The target is the FAD assembly factor SdhE from Alphaproteobacteria. Its site spans several helices and adjoining loops, and mixes basic, acidic and hydrophobic side chains.

Target sequence: MTEPIELKRKRLLYRSKYCGNKEMDLILGTFAERNLETLSELQLNRYDELIRTPDLDLYDWIIGRKPVPPEFDHDVMKLLQAFKFYVERSESY

Starting antibody Fv: VH: QVQLVQSGAEVKKPGASVKVSCKASGYSFDDYLIHWVRQAPGQGLEWMGWINPYKDVTNYTQMFQGRVTMTRDTSISTAYMEVSRLRSDDTAVYYCARPVPQQREHHSLDVWGKGTTVTVSS VL: QSALTQPPSASGSPGQSVTISCTGTSSDLDDDEYYSWYQQHPGKAPKLMIYEDSKRPSGVPDRFSGSKSGNTASLTVSGLQAEDEADYYCSSLTVDNKVVFGGGTKLTVL

Co-folded model of the target and the binder:
């Protein structure tokens, strides 16, 4: 039995905000607050898979320091890559 | 060397409170959660909750909501767990633990304190 | 009733293999959630043996292996040795973000 989509959104928001290293909690937490409500169930599954990867690898993929593995080179990764600039400006606020 | 060093054994009467400390060394304290897990004599492991030290946010198991308080002092890399209104069935060894650093889901605990024995007796 | 169910005991002779099961309920756990396994000797803190269903921390011998099929995680100890006699706990994360432990399995080496 799969998790209902509304519970999945709540779980992913929580795990984005509180469950990794300080820098990645800021990036993923802010992304999740702004975007998880509008993601499709397929996109939520893709996001779920991404945030299960090590934070240091995910960070390097988002900022372009390492190539994105083919299995993660999808629309949600592109959203994250585009989003990181907004987080950087937000931190200076 | 990553370590969690806990305070010494406590003997308390029913109705009292106990506060156990857990001092971290060898890593950046406020970058990782601290979990608290207890074990009554002859019983299994029971998760109590965690604290996120940099956000000062806690997550408690339902059974302990209202009786447990988890805090920290980041200046001395120390987490605290306090249980109020102690009962005899709170007699247990109380462990602090840190999760595996690569795992965002944070439930795999790779570094454990040695435990603090709390005995509640009249 | 527990969210994670383990047999209370298991046993084997030196050199044999033993498998300990851990079954989760679908109401408390997502089917894709990771499991971990802990070994605990008397008077000692638990030691992480397996995380992410099948990964071993540094220093854990490869005769300890983990797997998951459906809602059941398994810990297999091959080449059983006397020092493997201990309590073993599985653990996972619920959909409401609580950590849960199984009730534990006492492994006896005969």
């Amino acid at each position: 039995m799969t998790e209902p989509i509304e519970l999945k959104r709540k779980r992913l928001l929580y795990r984005s905000k509180y469950c990794g290293n300080k820098e990645m909690d800021l990036i993923l937490g802010t992304f999740a607050e702004r975007n998880l409500e509008t993601l499709s169930e397929l996109q939520l599954n893709r996001y779920d898979e991404l945030i299960r990867t090590p934070d240091l690898d995910l960070y390097d993929w988002i900022i372009g320091r390492k190539p994105v593995p083919p299995e993660f080179d999808h629309d949600v990764m592109k959203l994250l890559q585009a989003f990181k600039f907004y987080v950087e400006r937000s931190e200076s606020y | 060397q990553v370590q969690l060093v806990q305070s010494g054994a406590e003997v308390k009467k029913p109705g009292a409170s106990v506060k156990v400390s857990c001092k971290a060394s060898g890593y950046s304290f406020d970058d990782y959660l601290i979990h608290w897990v207890r074990q009554a004599p002859g019983q299994g492991l029971e998760w109590m909750g965690w604290i996120n030290p940099y956000k000062d946010v806690t997550n408690y198991t339902q059974m302990f909501q209202g009786r447990v308080t988890m805090t920290r002092d980041t200046s001395i890399s120390t987490a605290y767990m306090e249980v109020s209104r102690l009962r005899s069935d709170d007699t247990a060894v109380y462990y602090c633990a840190r999760p595996v650093p690569q795992q965002r889901e944070h439930h795999s605990l790779d570094v454990w304190g040695k435990g603090t024995t709390v005995t509640v007796s009249s | 009733q527990s969210a994670l169910t383990q047999p209370p005991s298991a046993s084997g002779s030196p050199g044999q293999s033993v498998t300990i099961s851990c079954t989760g309920t679908s109401s408390d756990l997502d089917d894709d959630e990771y499991y971990s396994w802990y070994q605990q000797h008397p008077g000692k803190a638990p030691k992480l043996m397996i995380y992410e269903d099948s990964k071993r921390p540094s220093g854990v011998p490869d005769r300890f292996s983990g797997s998951k099929s459906g809602n059941t995680a398994s810990l297999t100890v091959s080449g059983l040795q006397a020092e493997d006699e201990a309590d073993y706990y599985c653990s996972s994360l619920t959909v409401d973000n609580k950590v849960v432990f199984g009730g534990g399995t006492k492994l006896t080496v005969l």

Residues are numbered sequentially along each chain; antibody residues carry VH or VL, and unlabelled residues belong to the target. All structures and binding effects are computed from models of the complex, not measured.

In the starting model, CDR-H2 lies against Tyr14, Tyr18 and Lys22, VH Arg104 in CDR-H3 pairs with Asp25 and Asp55, and the VL loops face Arg11, Arg15 and Arg52. Each variant is compared with the parent sequence, the best design up to that point.

The first variant combines VH Asp31 to Arg, VH Val57 to Pro and VL Asn97 to Lys, and the modelled interaction gets weaker. No reliable pose emerges. In the parent, VH Asp31 skirts Lys22, VH Val57 rests on Tyr18, and VL Asn97 hydrogen-bonds to Arg15. Adding positive charge beside basic residues may be unfavorable, though the proline could also distort CDR-H2.

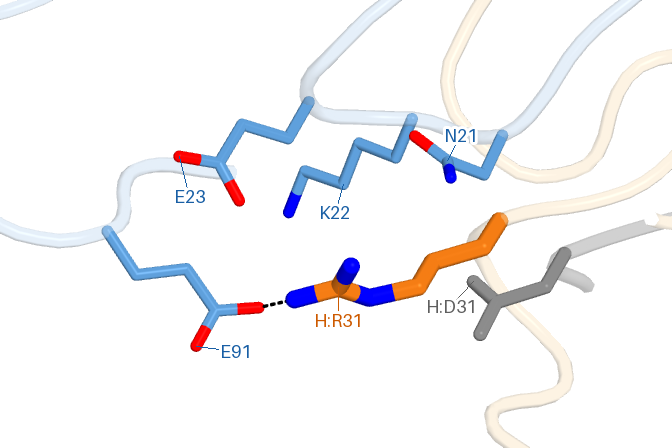
VH Asp31 to Arg near Asn21, Lys22 and Glu23, with the old side chain gray, the new one orange and target residues blue. Only one of the repeated predictions is pictured each time, with dashes for its possible hydrogen bonds; the text follows the consensus of the predictions, so the two can differ.

VH Asn52 to Phe, made alone, has a negative predicted effect and leaves the pose uncertain. The CDR-H2 asparagine hydrogen-bonds to the Tyr18 backbone, and a bulky ring with no polar group probably cannot take its place.

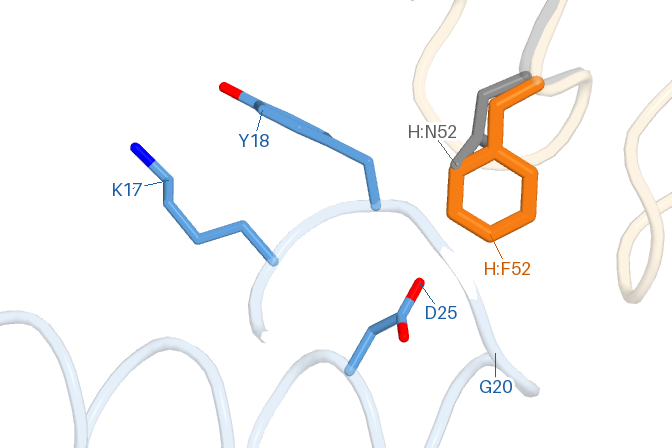
VH Asn52 to Phe, overlaid on the parent's pose, with Lys17, Tyr18, Gly20 and Asp25.

VL Asp96 to Phe is predicted to be helpful. The aspartate in CDR-L3 has no stable partner, whereas the phenylalanine packs against Leu7, and VH Arg104 also gains contact with Met24. The benefit plausibly comes from covering hydrophobic helix surface. This variant becomes the parent sequence.

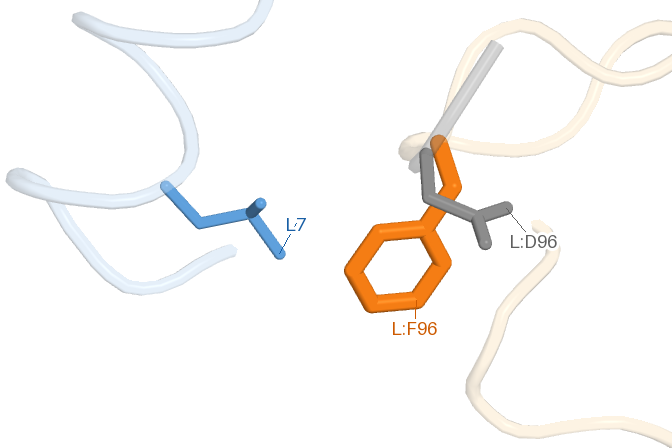
VL Asp96 to Phe beside Leu7.

Pairing VH Asp30 to Trp with VH His106 to Tyr is inferior by the score. The tryptophan loses the aspartate's glancing contact with Lys22, and the tyrosine lies against Cys19 just as the histidine does. Neither larger ring finds a new partner.

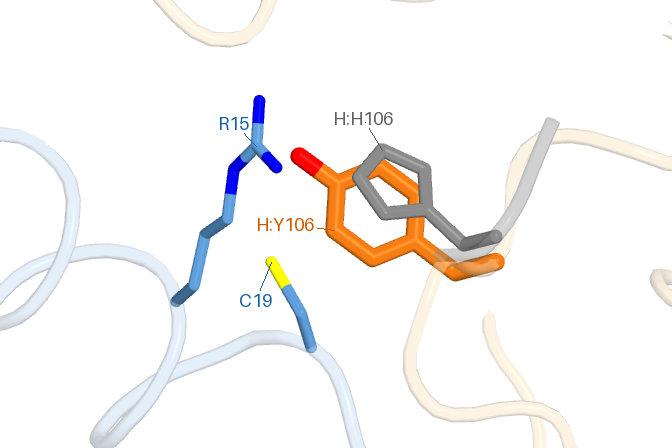
VH His106 to Tyr with Arg15 and Cys19.

With VH Asn52 to His, VH Glu105 to Ala and VL Asn97 to Ala, the modelled interaction gets much weaker. The original side chains hydrogen-bond to the Tyr18 backbone, form a salt bridge with Arg52 and hydrogen-bond to Arg15, respectively. The variant has no dependable pose to show which change matters.

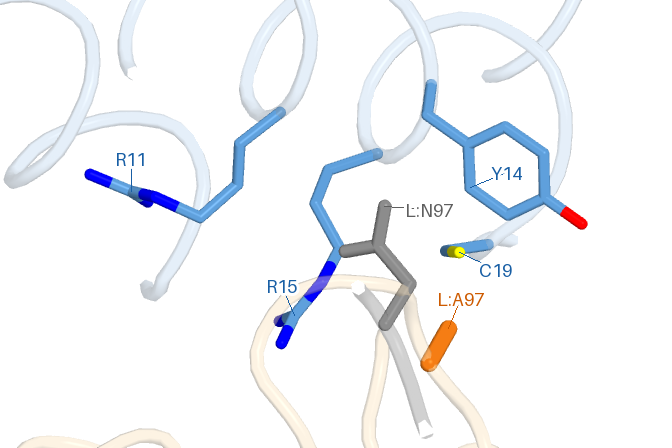
VL Asn97 to Ala with Arg11, Tyr14, Arg15 and Cys19.

The combination of VH Gln102 to His, VH Arg104 to Tyr and VL Ser27 to Thr is predicted to be harmful. VH His102 stays against Pro54 but drops the glutamine's hydrogen bonds to the Asp55 and Leu56 backbone. VH Tyr104 fills the arginine's pocket, lined by Cys19, Met24, Leu28 and Ile51, and hydrogen-bonds to Asp25, but it cannot form salt bridges. VH Glu105 also releases Arg52, and VL Thr27 loses a marginal contact with Met1. Filling the pocket apparently does not offset the lost polar interactions.

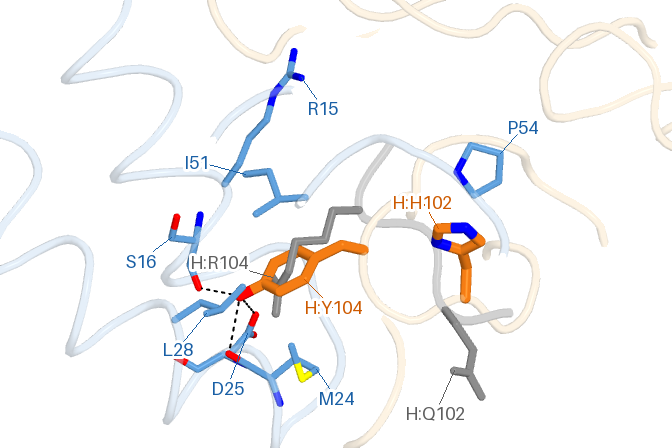
VH Arg104 to Tyr and VH Gln102 to His with Arg15, Ser16, Met24, Asp25, Leu28, Ile51 and Pro54.

For VH Asp30 to Asn, VH Leu33 to Lys and VH Arg104 to Pro together, the predicted effect is strongly negative, with no trustworthy pose. The two CDR-H1 residues only brush Lys22 and Tyr18 in the parent. The likelier cause is therefore the proline, which has neither the arginine's reach nor its charge.

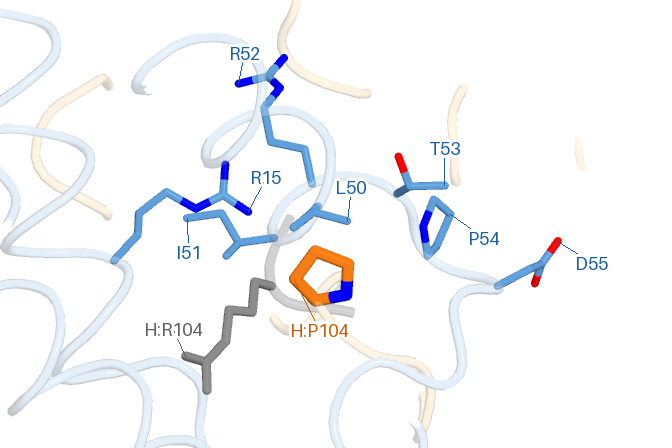
VH Arg104 to Pro with Arg15, Ile51, Arg52 and Asp55.

A variant carrying VH Tyr54 to Arg, VH Arg104 to Met and VL Asp28 to Ile is far inferior by the score, and its placement is unresolved. Methionine could suit the pocket's hydrophobic lining but cannot pair with its aspartates. VH Arg54 also puts a positive charge where tyrosine packs against Lys22, while VL Asp28 has only a slight contact with Met1 to lose.

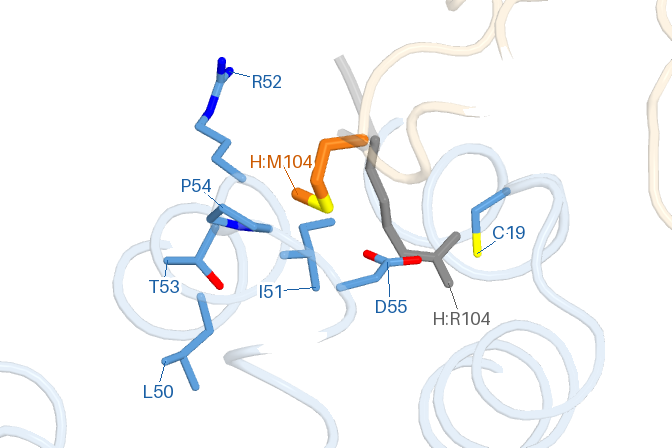
VH Arg104 to Met with Cys19, Ile51, Arg52 and Asp55.

When VH Glu105 to Ala, VL Leu29 to Phe and VL Asn97 to Ala are combined, the modelled interaction gets stronger. VH Ala105 gives up the salt bridge but still touches Arg52, and its backbone now hydrogen-bonds to Arg15. VL Ala97 keeps Tyr14 while losing the hydrogen bond to Arg15. VL Phe29 has no lasting contact, where leucine grazed Met1, yet VL Asp30, VL Asp31 and VL Phe96 gain packing against Glu3, Met1 and Lys10, respectively. The loops may settle differently as a group. All three mutations are carried forward.

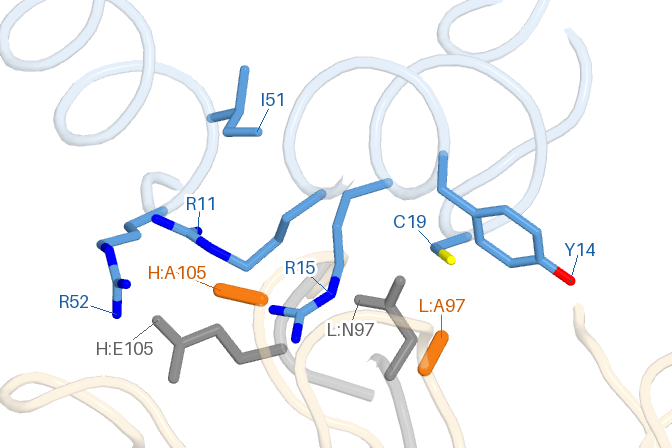
VH Glu105 to Ala and VL Asn97 to Ala with Tyr14, Arg15 and Arg52.

On its own, VL Thr94 to Asn is predicted to be very harmful, and no clear pose remains. The threonine binds Arg15 through its backbone, so side-chain contacts do not explain the result. Its branched side chain may hold CDR-L3 in shape.

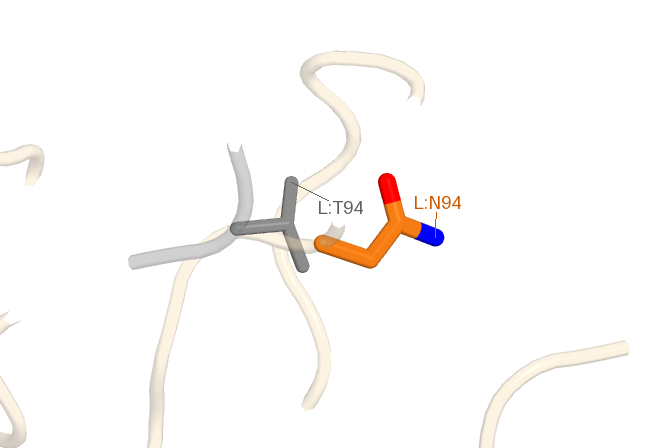
VL Thr94 to Asn, with no target residue near enough to be drawn.

VH Asn52 to His with VH His107 to Gln has a large positive predicted effect. VH His52 retains the parent's hydrogen bond to Asp25 and trades the bond to the Tyr18 backbone for packing against that residue. Unlike phenylalanine, it offers a ring that is also polar. VH Gln107 replaces simple contact with Cys19 by a hydrogen bond to its backbone. CDR-H1 also engages, with VH Asp31 bonding backbone to backbone with Lys22 and VH Tyr32 covering Gly20 and Asn21, while CDR-H2 lets go of Tyr14. Both mutations enter the parent sequence. Since the same histidine appeared in a much weaker variant, the gain may depend on its companions.

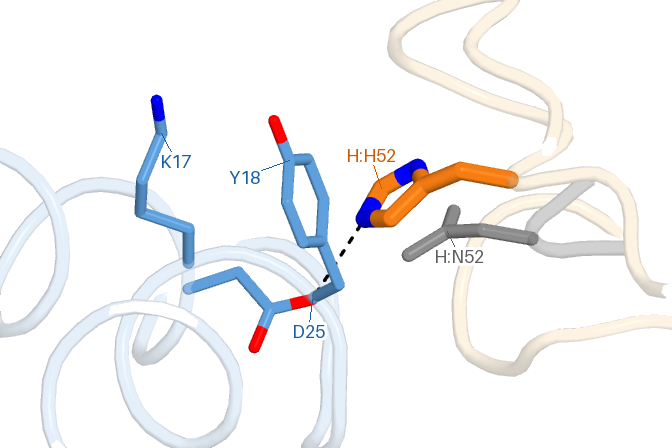
VH Asn52 to His with Lys17, Tyr18 and Asp25.

Introducing VH Arg104 to Thr, VL Glu33 to Tyr and VL Val95 to Glu makes the modelled interaction much weaker, without a credible pose. The pocket loses its arginine, Arg11 and Arg15 lose their salt bridges to VL Glu33, and a charged group replaces the valine lying against Lys10 and Arg11. Any of these could contribute.

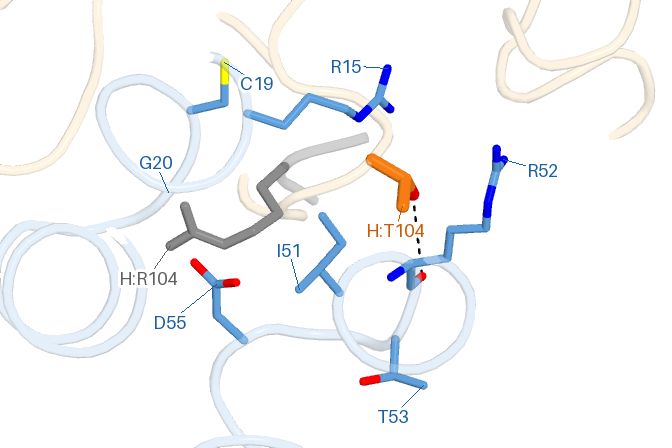
VH Arg104 to Thr with Arg15, Cys19, Ile51 and Asp55.

VH Asp31 to Pro plus VH Arg104 to Trp is markedly inferior by the score. The model cannot place this variant with confidence. Proline may disturb the backbone pairing with Lys22, and tryptophan brings bulk to the pocket without a charge for Asp25 and Asp55.

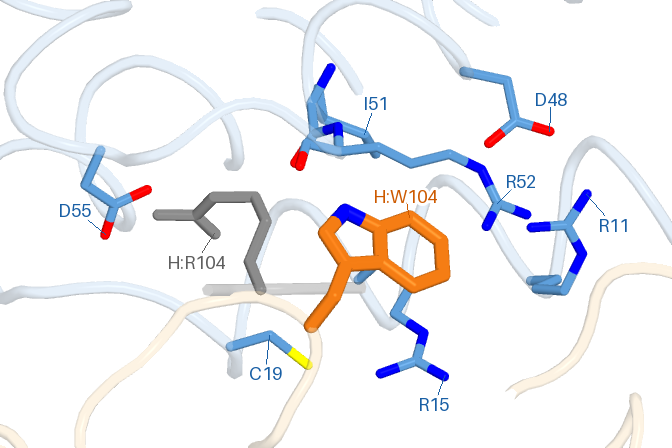
VH Arg104 to Trp with Arg15, Cys19, Ile51 and Asp55.

The predicted effect of VH Leu33 to Val with VL Thr94 to Asp is strongly negative, and the pose is unreliable. Valine may fall short of Tyr18, which the leucine now packs against. Aspartate, like asparagine before it, lacks the threonine's shape and may unsettle the backbone bond to Arg15.

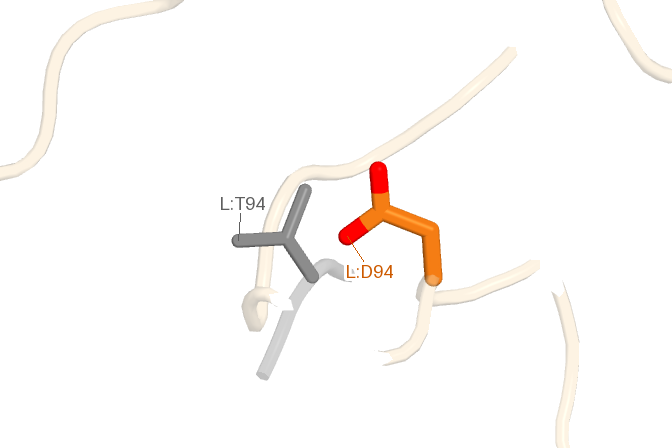
VL Thr94 to Asp, shown without target residues because none lies close enough.

Combining VH Arg104 to Lys with VL Ala97 to Asn leaves the modelled interaction far weaker. The lysine touches Cys19 and Ile51 but forms neither the salt bridges nor the hydrogen bonds to the Arg15 and Ser16 backbone. VL Asn97 regains its bond to Arg15 and CDR-H2 returns to Tyr14, while CDR-H1 loses contacts along Gly20 to Lys22. This suggests that the pocket needs arginine's flat, branched hydrogen-bonding group as well as its charge.

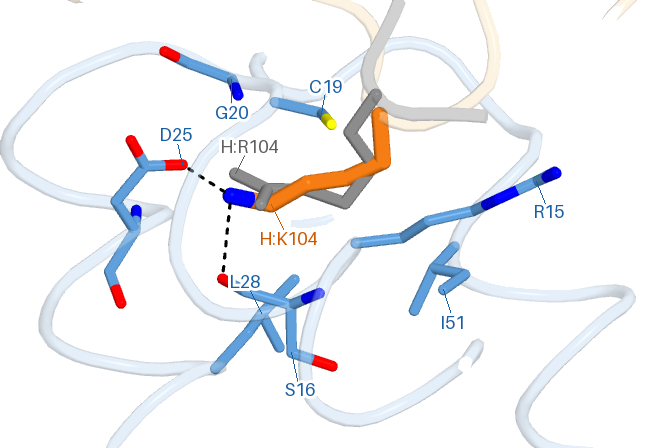
VH Arg104 to Lys with Arg15, Ser16, Cys19, Asp25 and Ile51.

Changing VH Asp30 to Glu, VH Asp31 to Leu and VH Tyr32 to Arg is predicted to be highly harmful, and no convincing pose results. These neighbors cover Gly20, Asn21 and Lys22 in the parent, and altering them together probably spoils that fit.

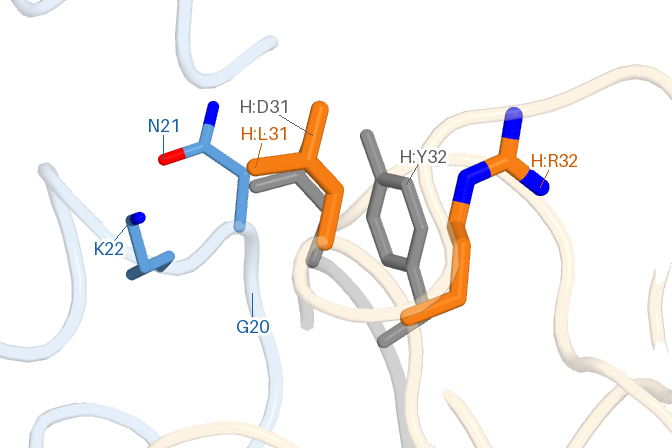
VH Asp31 to Leu and VH Tyr32 to Arg, superimposed on the parent's pose, with Gly20, Asn21 and Lys22.

A variant with VH Asp31 to Glu, VL Asp32 to Arg and VL Ala97 to Ser is greatly inferior by the score. VH Glu31 loses Asn21 and Lys22, VH Tyr32 disengages, and VH His52 no longer bonds to Asp25. VL Arg32 keeps its backbone bond to Arg52 and gains a salt bridge with Asp48, but sits near the like charges of Lys8, Arg11 and Arg52. VL Ser97 adds a hydrogen bond to Arg15. Repulsion and the loosened VH loops probably outweigh the new bonds.

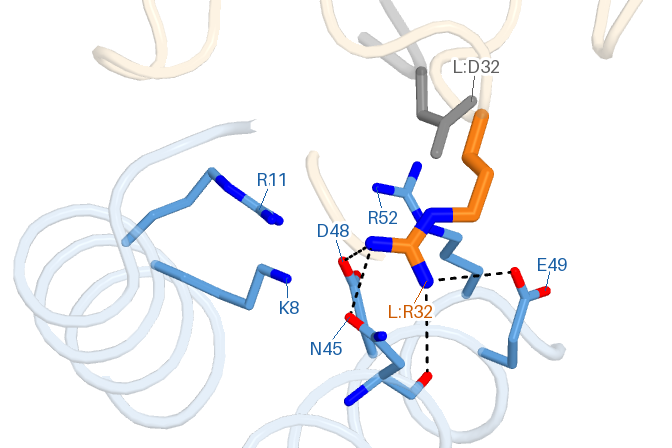
VL Asp32 to Arg with Lys8, Arg11, Asp48 and Arg52.

The best design carries VH Asn52 to His, VH Glu105 to Ala, VH His107 to Gln, VL Leu29 to Phe, VL Asp96 to Phe and VL Asn97 to Ala. Its modelled interaction is much stronger than the starting design's, and its interface is predicted with confidence.

Final sequence: VH: QVQLVQSGAEVKKPGASVKVSCKASGYSFDDYLIHWVRQAPGQGLEWMGWIHPYKDVTNYTQMFQGRVTMTRDTSISTAYMEVSRLRSDDTAVYYCARPVPQQRAHQSLDVWGKGTTVTVSS VL: QSALTQPPSASGSPGQSVTISCTGTSSDFDDDEYYSWYQQHPGKAPKLMIYEDSKRPSGVPDRFSGSKSGNTASLTVSGLQAEDEADYYCSSLTVFAKVVFGGGTKLTVL

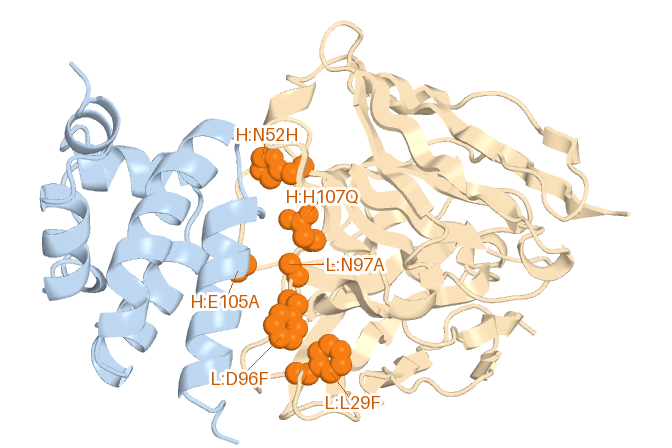
The final complex, with the target pale blue, the antibody pale orange and the mutated side chains as orange spheres.

The predictions favor arginine at VH 104, crossing a hydrophobic pocket to pair with Asp25 and Asp55. Every variant replacing it ranks lower, although each also carries other mutations. Around it, the models favor a polar ring at VH 52 between Tyr18 and Asp25, glutamines at VH 102 and VH 107 that bond to target backbone, and VH Asp31 and VH Tyr32 along Gly20 to Lys22. On the VL side, they favor phenylalanine at 96 against the Leu7 to Tyr14 helix, threonine at 94, and an acid at 33 facing Arg11 and Arg15. Alanine fits at VH 105 and VL 97 in the final combination. The changes to avoid, as predicted, are phenylalanine at VH 52, replacement of VL Thr94 and, less certainly, added positive charge near the basic residues or disruption of CDR-H1.